# Tuning an antibody against a Gcp-like protein

The target is a Gcp-like domain-containing protein from candidate phyla bacteria: MIFIINTATQGATSVALIKGDSFYKKTVAGKESGKILVLLDNLLKKVKAKKEDLTGVVVVSGPGPFTSVRQGVVVANALARLLNIPIIGVRAEEFNLDKKSVADYEAKLKKVKAGKIVLPFYDREPNITKPKVSI

The starting binder is an antibody Fv: VH: QVQLVQSGSEVKKPGASVKVSCKASGYTFKTHALSWVRQAPGQGLEWMGWIVPNDGDPKYGNNLQGRVTVTTDTSTATAYMEVRSLTSDDTAVYYCARFFSGGGYTGLDVWGQGTLVTVSS VL: DVVMTQSPLSLPVTLGQPASISCRSSQSLVDDDGIDELNWFQQRPGQSPRRLIYKGPPDKSGVPDRFSGSGSGTTFTLKISRVEAEDVGIYYCMQHLEYPYTFGQGTKVEIK

The two are predicted to dock like this:
Amino acid sequence: MIFIINTATQGATSVALIKGDSFYKKTVAGKESGKILVLLDNLLKKVKAKKEDLTGVVVVSGPGPFTSVRQGVVVANALARLLNIPIIGVRAEEFNLDKKSVADYEAKLKKVKAGKIVLPFYDREPNITKPKVSI
Amino acid sequence: QVQLVQSGSEVKKPGASVKVSCKASGYTFKTHALSWVRQAPGQGLEWMGWIVPNDGDPKYGNNLQGRVTVTTDTSTATAYMEVRSLTSDDTAVYYCARFFSGGGYTGLDVWGQGTLVTVSS
Amino acid sequence: DVVMTQSPLSLPVTLGQPASISCRSSQSLVDDDGIDELNWFQQRPGQSPRRLIYKGPPDKSGVPDRFSGSGSGTTFTLKISRVEAEDVGIYYCMQHLEYPYTFGQGTKVEIK
Repeated sequence: MIFIINTATQGATSVALIKGDSFYKKTVAGKESGKILVLLDNLLKKVKAKKEDLTGVVVVSGPGPFTSVRQGVVVANALARLLNIPIIGVRAEEFNLDKKSVADYEAKLKKVKAGKIVLPFYDREPNITKPKVSI
Repeated sequence: QVQLVQSGSEVKKPGASVKVSCKASGYTFKTHALSWVRQAPGQGLEWMGWIVPNDGDPKYGNNLQGRVTVTTDTSTATAYMEVRSLTSDDTAVYYCARFFSGGGYTGLDVWGQGTLVTVSS
Repeated sequence: DVVMTQSPLSLPVTLGQPASISCRSSQSLVDDDGIDELNWFQQRPGQSPRRLIYKGPPDKSGVPDRFSGSGSGTTFTLKISRVEAEDVGIYYCMQHLEYPYTFGQGTKVEIK
């Protein structure tokens, strides 16, 4: 059973739990990225499973909103480390939540040792903008 | 240049369905939530719902309970909204709008041109 | 649902004079990061709504610096320092803190 985290979409945070051929999904507003573990717990209860039943983590590494991507990646790495399971990153433009793509993610996860980490991908440095008016 | 281009105006009879398209260009379609907003003649804006591309969990407003379906086709960068069981109260301009967060802004930053749907006998 | 209440609903103004539009929410719009999840839109006659920046630096969309926003929590104000003819239209506030997202009723700004 794998857990998928996508905080790279502007306006939303999405998670999915993949059990066999079944997809259990939840999407919330993008500012809710700090609630990823609560969403996982709710999905686990829905499928009558425990976090120890997870065998891998997939996280969308970016690009996307800087803070949200960072929070998602940090949570994903922490979860994978806690459970001693593999983790992979997928770029936002390459990510799909369909049967074919998930099979590819499962295959990639079998080739990764627990203890590897995913780094966030940014297509540019954080934007620092000079105000035209004093704030 | 970010654009949202919507399908043309439609005239429908009560009880019919309408499906409005919204084609995105100039950005990575998958990376932004997309909302649908409608405006009846002389009335304010009403949020109908939204979708994350590649997500199977769209969100909807309360007023159109069960009659609205939003979908996307990522291969064509196109969002769709279908309203079923139309009544004259559904006569409105329907907008798609992109959600954006960055540079000190968060919200609906780019809007489509609107699609007039007229429901009449 | 979060109810958004605008006042006034109709605002006749004289060119070159200031204008002020109020928006009140039925609950706090402050998120867990301390950010107000509220925005303003302008809809000119016959056009789609367009975004306005109520806080932060101007963006490349061409929103004039005569537009400014203030407020927090449940009470918000959009100000136009000197109204121009192109500012005629309807102004909406919107909350995006929780579903369903909701708009204010709109404020129609017109030249007296």

The site spans the target's Ala8–Ala12 loop, Ser14, the strand and loop from Lys25 to Glu32, Pro63 and Pro65, and a helix and loop from Ala92 to Leu97. Binder residues carry H: for heavy chain or L: for light, and target residues have no prefix. Numbering is sequential along each chain.

All structures and binding outcomes here are computed, and none has been measured. Each round mutates the parent sequence, the best design so far, and only an improvement is carried forward.

## Round 1

Would asparagine in place of H:Asp57 and alanine in place of H:Ser101 hurt the binder's grip? The aspartate rests on Thr27 and hydrogen-bonds to its backbone, while the serine's backbone bonds to Gln10.

Yes, binding is predicted to weaken. H:Ala101 keeps its bond and packs against Gln10 and Pro65. H:Asn57 bonds to Thr27 but loses the backbone bond and packing, which may be the cost.

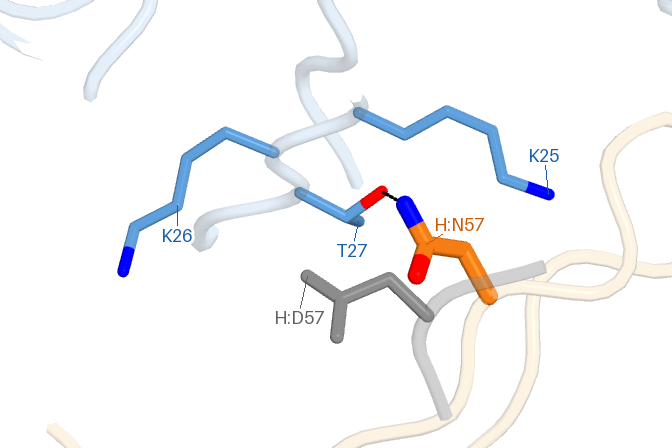
Asparagine in place of H:Asp57 near Lys25, Lys26 and Thr27, with the old side chain gray, the new one orange and target residues blue. In every panel, a dashed line is a polar contact in that particular model; the description keeps to bonds found in a majority of the models.

## Round 2

Do histidine in place of H:Thr31 and threonine in place of H:Ser101 tend to improve or spoil binding? Both old residues bond to Gln10 through their backbones, and H:Thr31 also touches Ala92.

They tend to spoil it, the prediction says. The same contacts survive, so they do not explain the loss, although the binder shifts on the target.

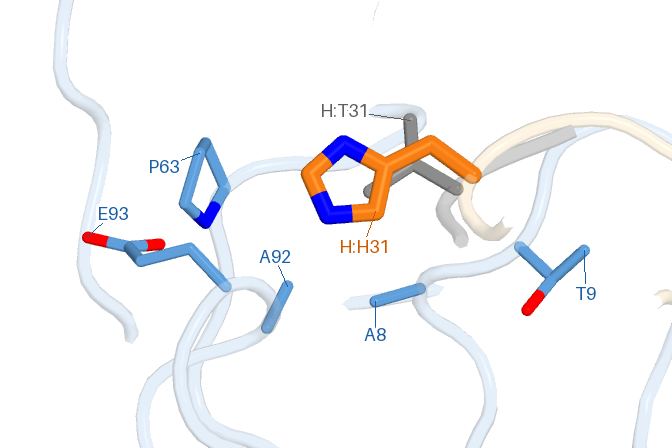
Histidine in place of H:Thr31, near Pro63, Ala92 and Glu93.

## Round 3

Take glutamine in place of H:Thr31, isoleucine in place of H:Asp55, phenylalanine in place of L:Glu37 and aspartate in place of L:Glu98: gain, loss or wash? H:Thr31 meets Gln10 and Ala92, H:Asp55 hydrogen-bonds to Ser14 and Thr27, L:Glu37 lies against Lys31, and L:Glu98 has no lasting contact.

A predicted gain, and this becomes the parent sequence. H:Gln31 adds a bond to Pro63's backbone. H:Ile55 packs against Ser14, Phe95 and Leu97, and its backbone bonds to Lys25. L:Phe37 still meets Lys31, while L:Asp98 stays clear. Covering a greasy patch with isoleucine plausibly helps, though no mutation is tested alone.

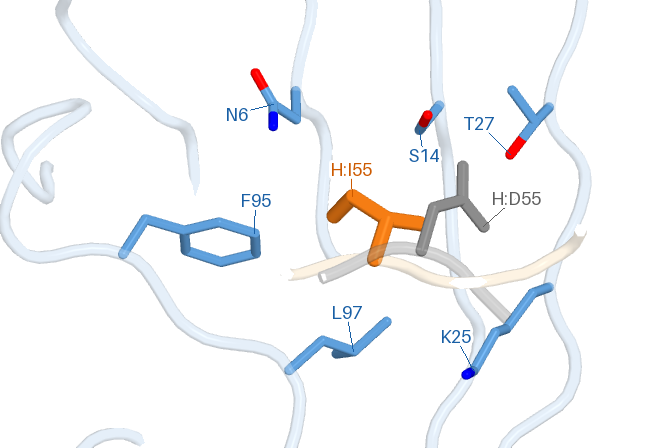
Isoleucine in place of H:Asp55, near Ser14, Phe95 and Leu97.

## Round 4

Are arginine in place of H:Asn54 and tyrosine in place of L:Phe37 beneficial, detrimental or neutral? The asparagine bonds to the backbones of Phe95 and Leu97, and the phenylalanine touches Lys31.

Strongly detrimental in the model, which finds no reliable bound arrangement. Arginine may be too long for a spot where a short polar residue meets the target's backbone, but the tyrosine could contribute.

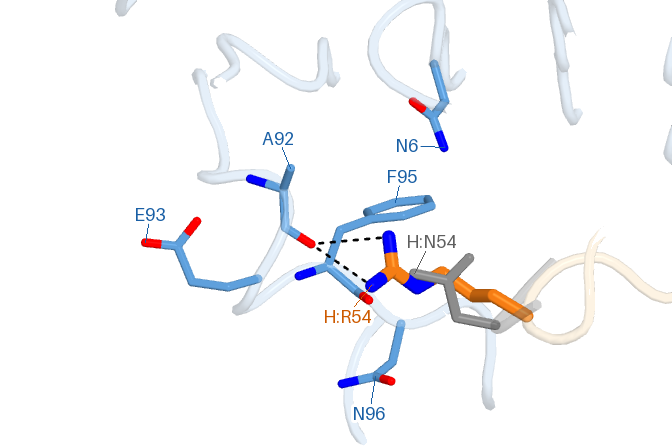
Arginine in place of H:Asn54, near Phe95 and Asn96.

## Round 5

With arginine in place of H:Ile55 and asparagine in place of H:Asp57, does the binder hold on as well? The isoleucine covers Ser14, Phe95 and Leu97, and the aspartate lies against Lys25 and bonds to Thr27.

No, it is expected to hold far less well, and its placement becomes uncertain. Adding a positive charge and removing a negative one beside Lys25 and Lys26 probably suits this surface poorly.

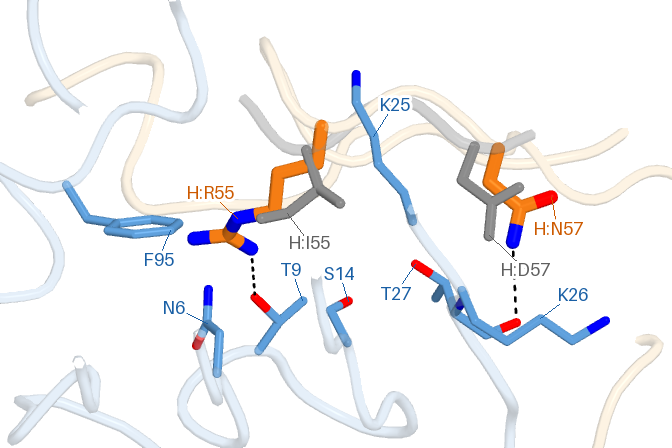
Arginine in place of H:Ile55 and asparagine in place of H:Asp57, near Ser14, Lys25, Thr27 and Phe95.

## Round 6

Would phenylalanine in place of H:Gln31 and lysine in place of L:Ile35 loosen the grip? The glutamine bonds to Gln10 and Pro63 and touches Ala92, while the isoleucine has no regular partner.

No, predicted binding improves, and both mutations join the parent sequence. H:Phe31 gives up the Pro63 bond, keeps the Gln10 bond and lies across Ala92 and Glu93. L:Lys35 stays off the target, and L:Leu97 gains a backbone bond with Lys31. The ring's broader packing is a plausible cause.

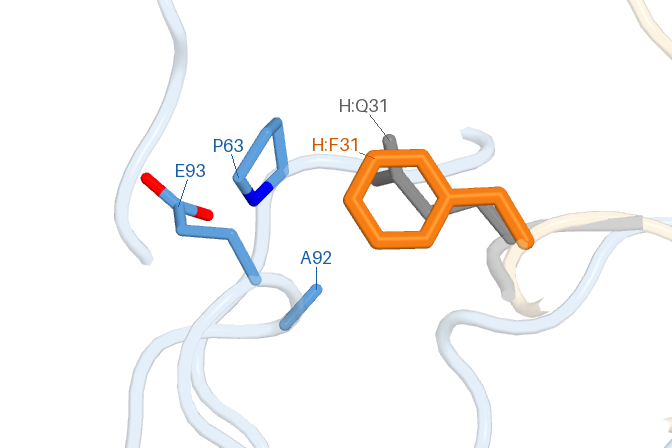
Phenylalanine in place of H:Gln31, near Pro63, Ala92 and Glu93.

## Round 7

Do glutamine in place of H:Tyr27, aspartate in place of H:Ala33, leucine in place of H:Trp50 and alanine in place of L:Leu97 improve or spoil binding? H:Tyr27 makes no steady contact, H:Ala33 meets Gln10 and Gly11, H:Trp50 covers Ala12 and Thr27 through Ala29, and L:Leu97 holds Lys31.

They seem to do neither in the prediction, so the parent sequence stays. H:Asp33 and L:Ala97 preserve the old contacts, and H:Gln27 makes none. H:Leu50 loses the tryptophan's packing, but the binder shifts and new contacts with Pro63, Phe95 and Thr27 may compensate.

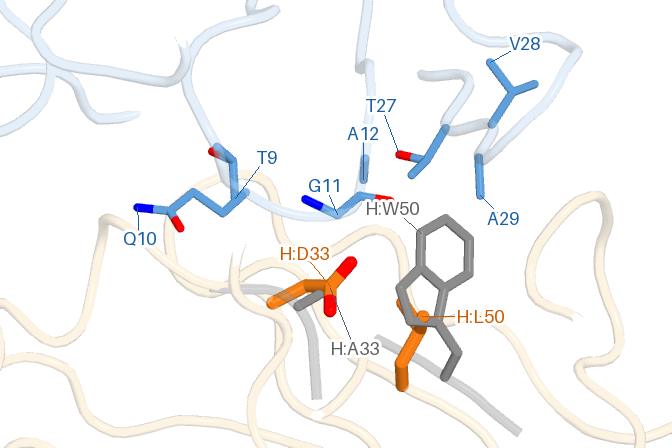
Aspartate in place of H:Ala33 and leucine in place of H:Trp50, near Gln10, Gly11, Ala12 and Ala29.

## Round 8

Is serine in place of H:Gly26, with tyrosine in place of H:Phe100, a gain, a loss or a wash? The glycine is off the interface, and the phenylalanine only grazes Gln10.

A computed wash, and neither is kept. The serine finds no partner and the tyrosine also just brushes Gln10, so both probably sit too far out to matter here.

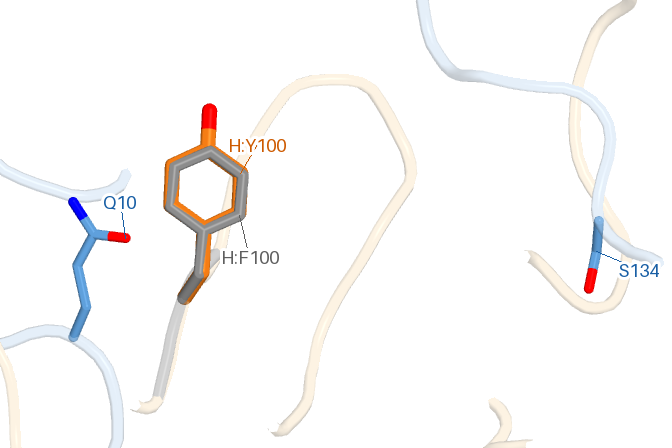
Tyrosine in place of H:Phe100, near Gln10 and Ser134.

## Round 9

Which word fits aspartate in place of H:Gly26, phenylalanine in place of H:Asn54, asparagine in place of H:Asp57 and arginine in place of H:Ser101: beneficial, detrimental or neutral? H:Gly26 has no partner, H:Asn54 skims Phe95 through Leu97, H:Asp57 holds Thr27, and H:Ser101 nestles against Gln10 and Pro65.

Detrimental, by a large predicted margin, with no trustworthy complex. Bulk at H:54 or H:101 may crowd the interface, and H:Asn57 has appeared only in weaker designs.

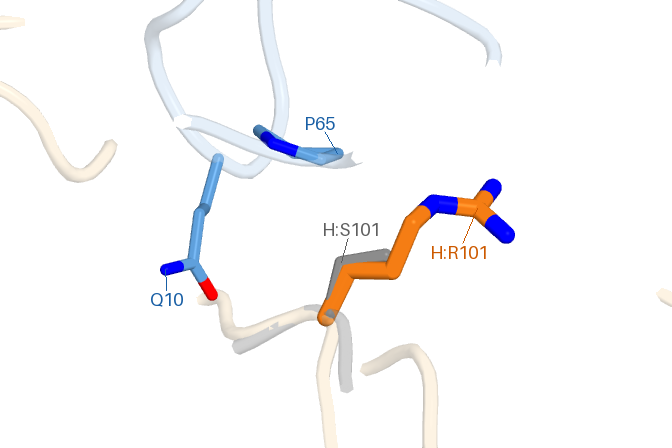
Arginine in place of H:Ser101, near Gln10 and Pro65, with the variant laid onto the parent's pose.

## Round 10

Does the binder hold as well with arginine in place of H:Lys30, isoleucine in place of H:Phe31, leucine in place of H:Phe100 and glutamate in place of L:Asp98? H:Lys30 bonds to the backbones of Glu93 and Phe95, and H:Phe31 covers Ala92 and Glu93. H:Phe100 grazes Gln10, and L:Asp98 now forms a salt bridge with Lys31.

No, modelled binding is far weaker, with no dependable pose. The charges are unchanged, which suggests that shape matters, perhaps most where H:30 and H:31 meet the helix.

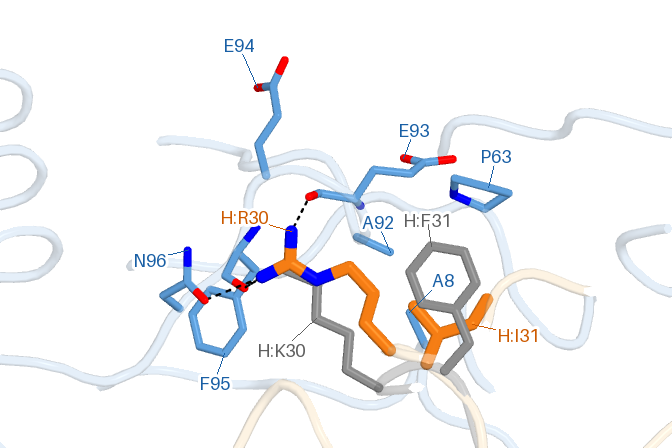
Arginine in place of H:Lys30 and isoleucine in place of H:Phe31, near Ala92, Glu93 and Phe95.

## Round 11

Would isoleucine in place of H:Val52 and lysine in place of L:Leu97 hurt the grip? The valine touches Thr9, and the leucine packs against Lys31 and shares a backbone bond with it.

Yes, predicted binding drops sharply, and no convincing complex forms. The new lysine may repel Lys31, or isoleucine's extra carbon may not fit beside Thr9.

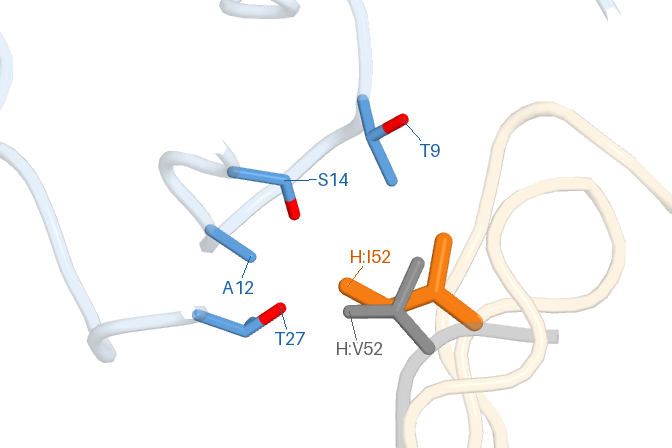
Isoleucine in place of H:Val52, near Thr9, Ala12 and Thr27.

## Round 12

Do isoleucine in place of H:Phe31, tyrosine in place of H:Phe100, arginine in place of L:Phe37 and serine in place of L:Tyr101 improve or spoil binding? H:Phe31 covers Ala92 and Glu93, and L:Phe37 rests on Gly30. H:Phe100 brushes Gln10, while L:Tyr101 skims Ala29 and Gly30.

They are predicted to spoil it badly, leaving the pose unresolved. H:Tyr100 was tolerated in round 8, so suspicion falls on the three lost rings and the positive charge added near Lys31.

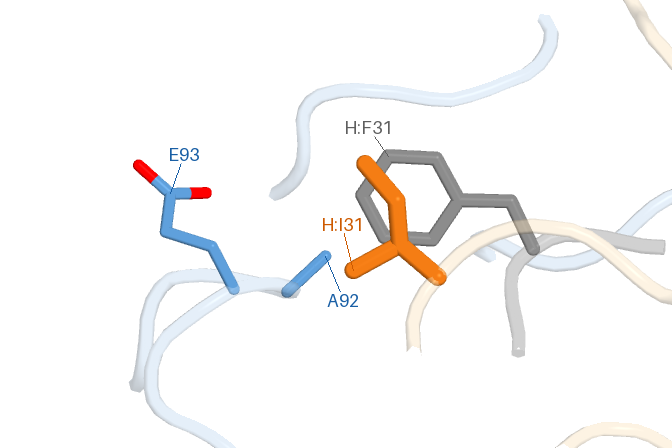
Isoleucine in place of H:Phe31, near Ala92 and Glu93.

## Round 13

Consider phenylalanine in place of H:Trp50 and proline in place of H:Gly103: gain, loss or wash? The tryptophan covers Ala12 and Thr27 through Ala29, and the glycine faintly touches Lys132.

A computed gain, giving a new parent sequence. H:Phe50 keeps Ala12, Thr27 and Ala29 but releases Val28, and H:Lys59 settles against Thr27. H:Pro103 makes no lasting contact. The smaller ring may seat better, or proline may stiffen its loop.

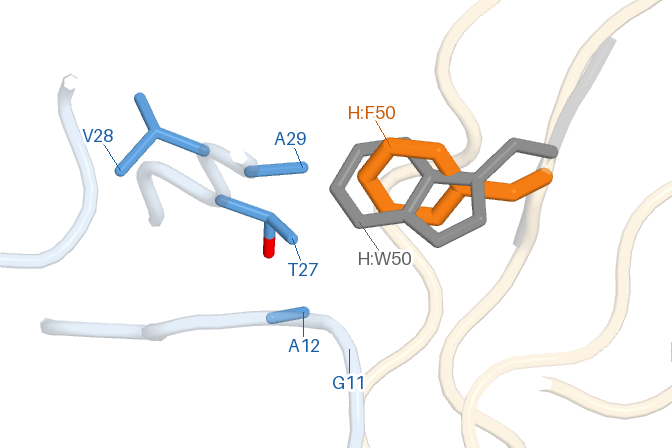
Phenylalanine in place of H:Trp50, near Ala12, Thr27, Val28 and Ala29.

## Round 14

Are phenylalanine in place of H:Lys30, serine in place of H:Phe31, leucine in place of H:Ile55 and serine in place of H:Lys59 beneficial, detrimental or neutral? H:Lys30 bonds to Glu93 and Phe95, and H:Phe31 now covers Pro63 as well as Ala92 and Glu93. H:Ile55 meets Ser14, Lys25, Phe95 and Leu97, and H:Lys59 touches Thr27.

Severely detrimental, by prediction. H:Phe30 touches Ala92 and Glu93 but cannot make lysine's hydrogen bonds, and H:Ser31 keeps only its backbone bond to Gln10. H:Leu55 loses Ser14 and Lys25, while H:Ser59 hardly reaches Thr27. These losses probably add up.

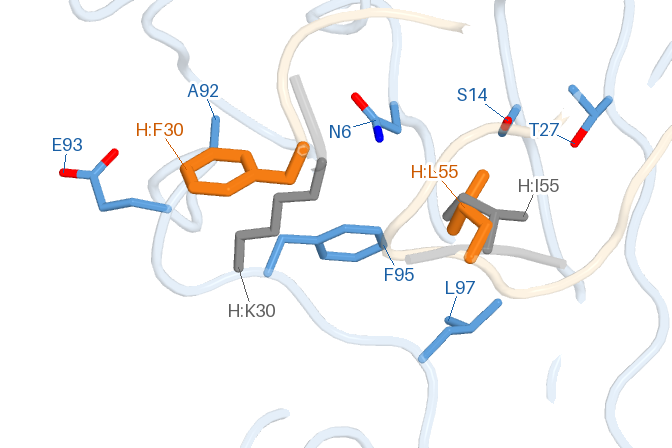
Leucine in place of H:Ile55 and phenylalanine in place of H:Lys30, near Ser14, Glu93, Phe95 and Leu97.

## Round 15

Does the grip survive arginine in place of H:Lys30, tyrosine in place of H:His32, phenylalanine in place of H:Val52 and leucine in place of H:Asn54? H:Lys30 bonds to Glu93 and Phe95, H:His32 touches Gln10, H:Val52 touches Thr9, and H:Asn54 bonds to Phe95's backbone.

No, it is expected to be much weaker, and the model cannot place the binder reliably. Three side chains grow, and leucine cannot donate asparagine's side-chain bond, so crowding and lost bonding are both plausible.

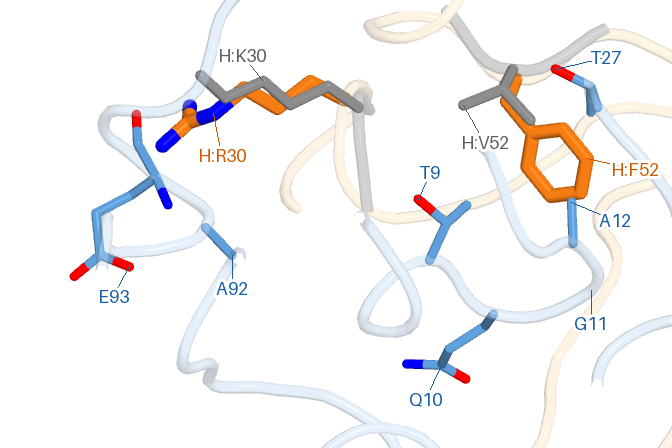
Arginine in place of H:Lys30 and phenylalanine in place of H:Val52, near Thr9 and Glu93, laid onto the parent's pose.

## Round 16

Would threonine in place of H:Phe31, tryptophan in place of H:Phe50, phenylalanine in place of H:Ile55 and asparagine in place of H:Phe100 hurt binding? H:Phe31 covers Pro63, Ala92 and Glu93, and H:Phe50 meets Ala12, Thr27 and Ala29. H:Ile55 sits on Ser14, Phe95 and Leu97, and H:Phe100 grazes Gln10.

Yes, predicted binding weakens. H:Phe55 extends to Val15, Ala16 and Lys25, H:Trp50 regains Val28, and H:Asn100 still skims Gln10. But H:Thr31 loses Pro63 and Glu93, and H:Asn54 loses its Phe95 bond, which may outweigh the added contact.

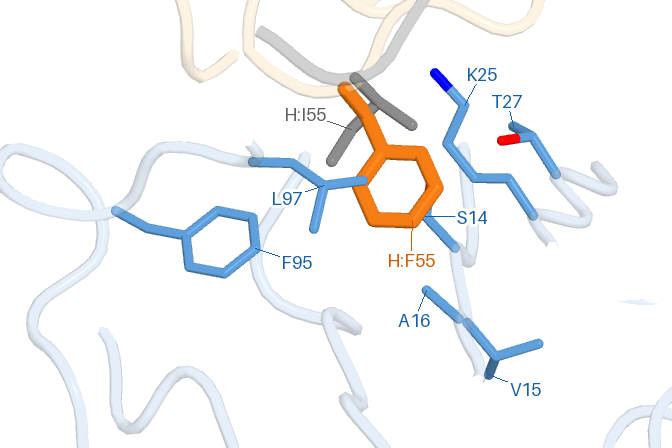
Phenylalanine in place of H:Ile55, near Ser14, Val15, Ala16, Phe95 and Leu97.

## Round 17

Do asparagine in place of H:Phe31, arginine in place of H:Ile55, asparagine in place of H:Ser101 and phenylalanine in place of L:Tyr101 improve or spoil binding? H:Phe31 lies on Pro63 and the helix, and H:Ile55 on Ser14, Phe95 and Leu97. H:Ser101 meets Gln10 and Pro65, and L:Tyr101 brushes Gly11, Ala29 and Gly30.

They spoil it greatly in the prediction, and no credible pose remains. Polar side chains replace two hydrophobic contacts, a likely cause, and arginine at H:55 also accompanied the steep loss in round 5.

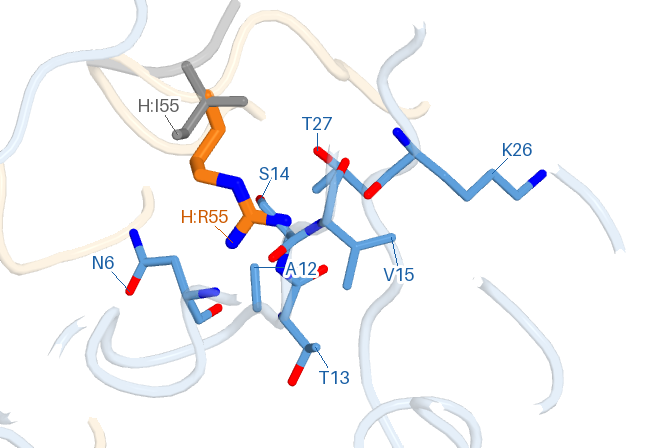
Arginine in place of H:Ile55, near Ser14, Lys26 and Thr27, laid onto the parent's pose.

## What the target favors

The best design comes from round 13: VH: QVQLVQSGSEVKKPGASVKVSCKASGYTFKFHALSWVRQAPGQGLEWMGFIVPNIGDPKYGNNLQGRVTVTTDTSTATAYMEVRSLTSDDTAVYYCARFFSGPGYTGLDVWGQGTLVTVSS VL: DVVMTQSPLSLPVTLGQPASISCRSSQSLVDDDGKDFLNWFQQRPGQSPRRLIYKGPPDKSGVPDRFSGSGSGTTFTLKISRVEAEDVGIYYCMQHLDYPYTFGQGTKVEIK

It carries H:Phe31, H:Phe50, H:Ile55, H:Pro103, L:Lys35, L:Phe37 and L:Asp98. It is predicted to bind far better than the start, with a confidently modelled interface.

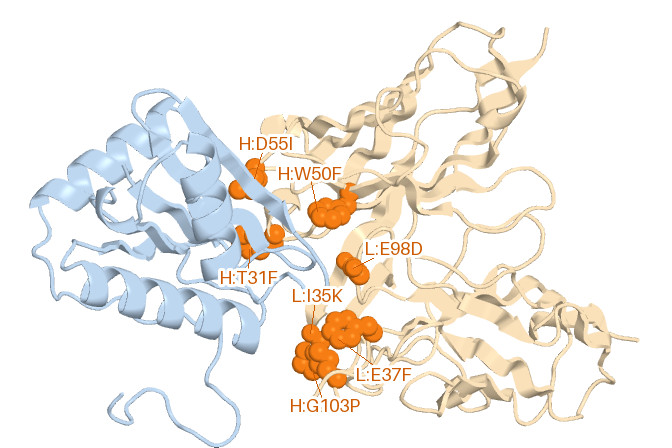
The final complex, with the target pale blue, the binder pale orange and side chains that differ from the start as orange spheres.

The predictions favor backbone bonds to Gln10 from H:31, H:33 and H:101, and to Lys31 from L:97. Around these, they favor hydrophobic side chains of the right size: phenylalanine at H:31 over Pro63, Ala92 and Glu93, isoleucine at H:55 on Ser14, Phe95 and Leu97, and valine at H:52 against Thr9. Phenylalanine suits H:50 beside Ala12, Thr27 and Ala29, though that position seems more forgiving.

The favored polar contacts are H:Lys30 to the backbones of Glu93 and Phe95, H:Asn54 to Phe95's backbone, and H:Asp57 to Thr27, with a small serine at H:101. Every variant that replaces one of these four fares worse in the model.

The predictions argue against extra bulk at H:52, H:54 and H:101, losing the ring at H:31, and new positive charges at H:55, L:37 or L:97, near the target's lysines. Since mutations always come in groups, each single-position preference remains an inference.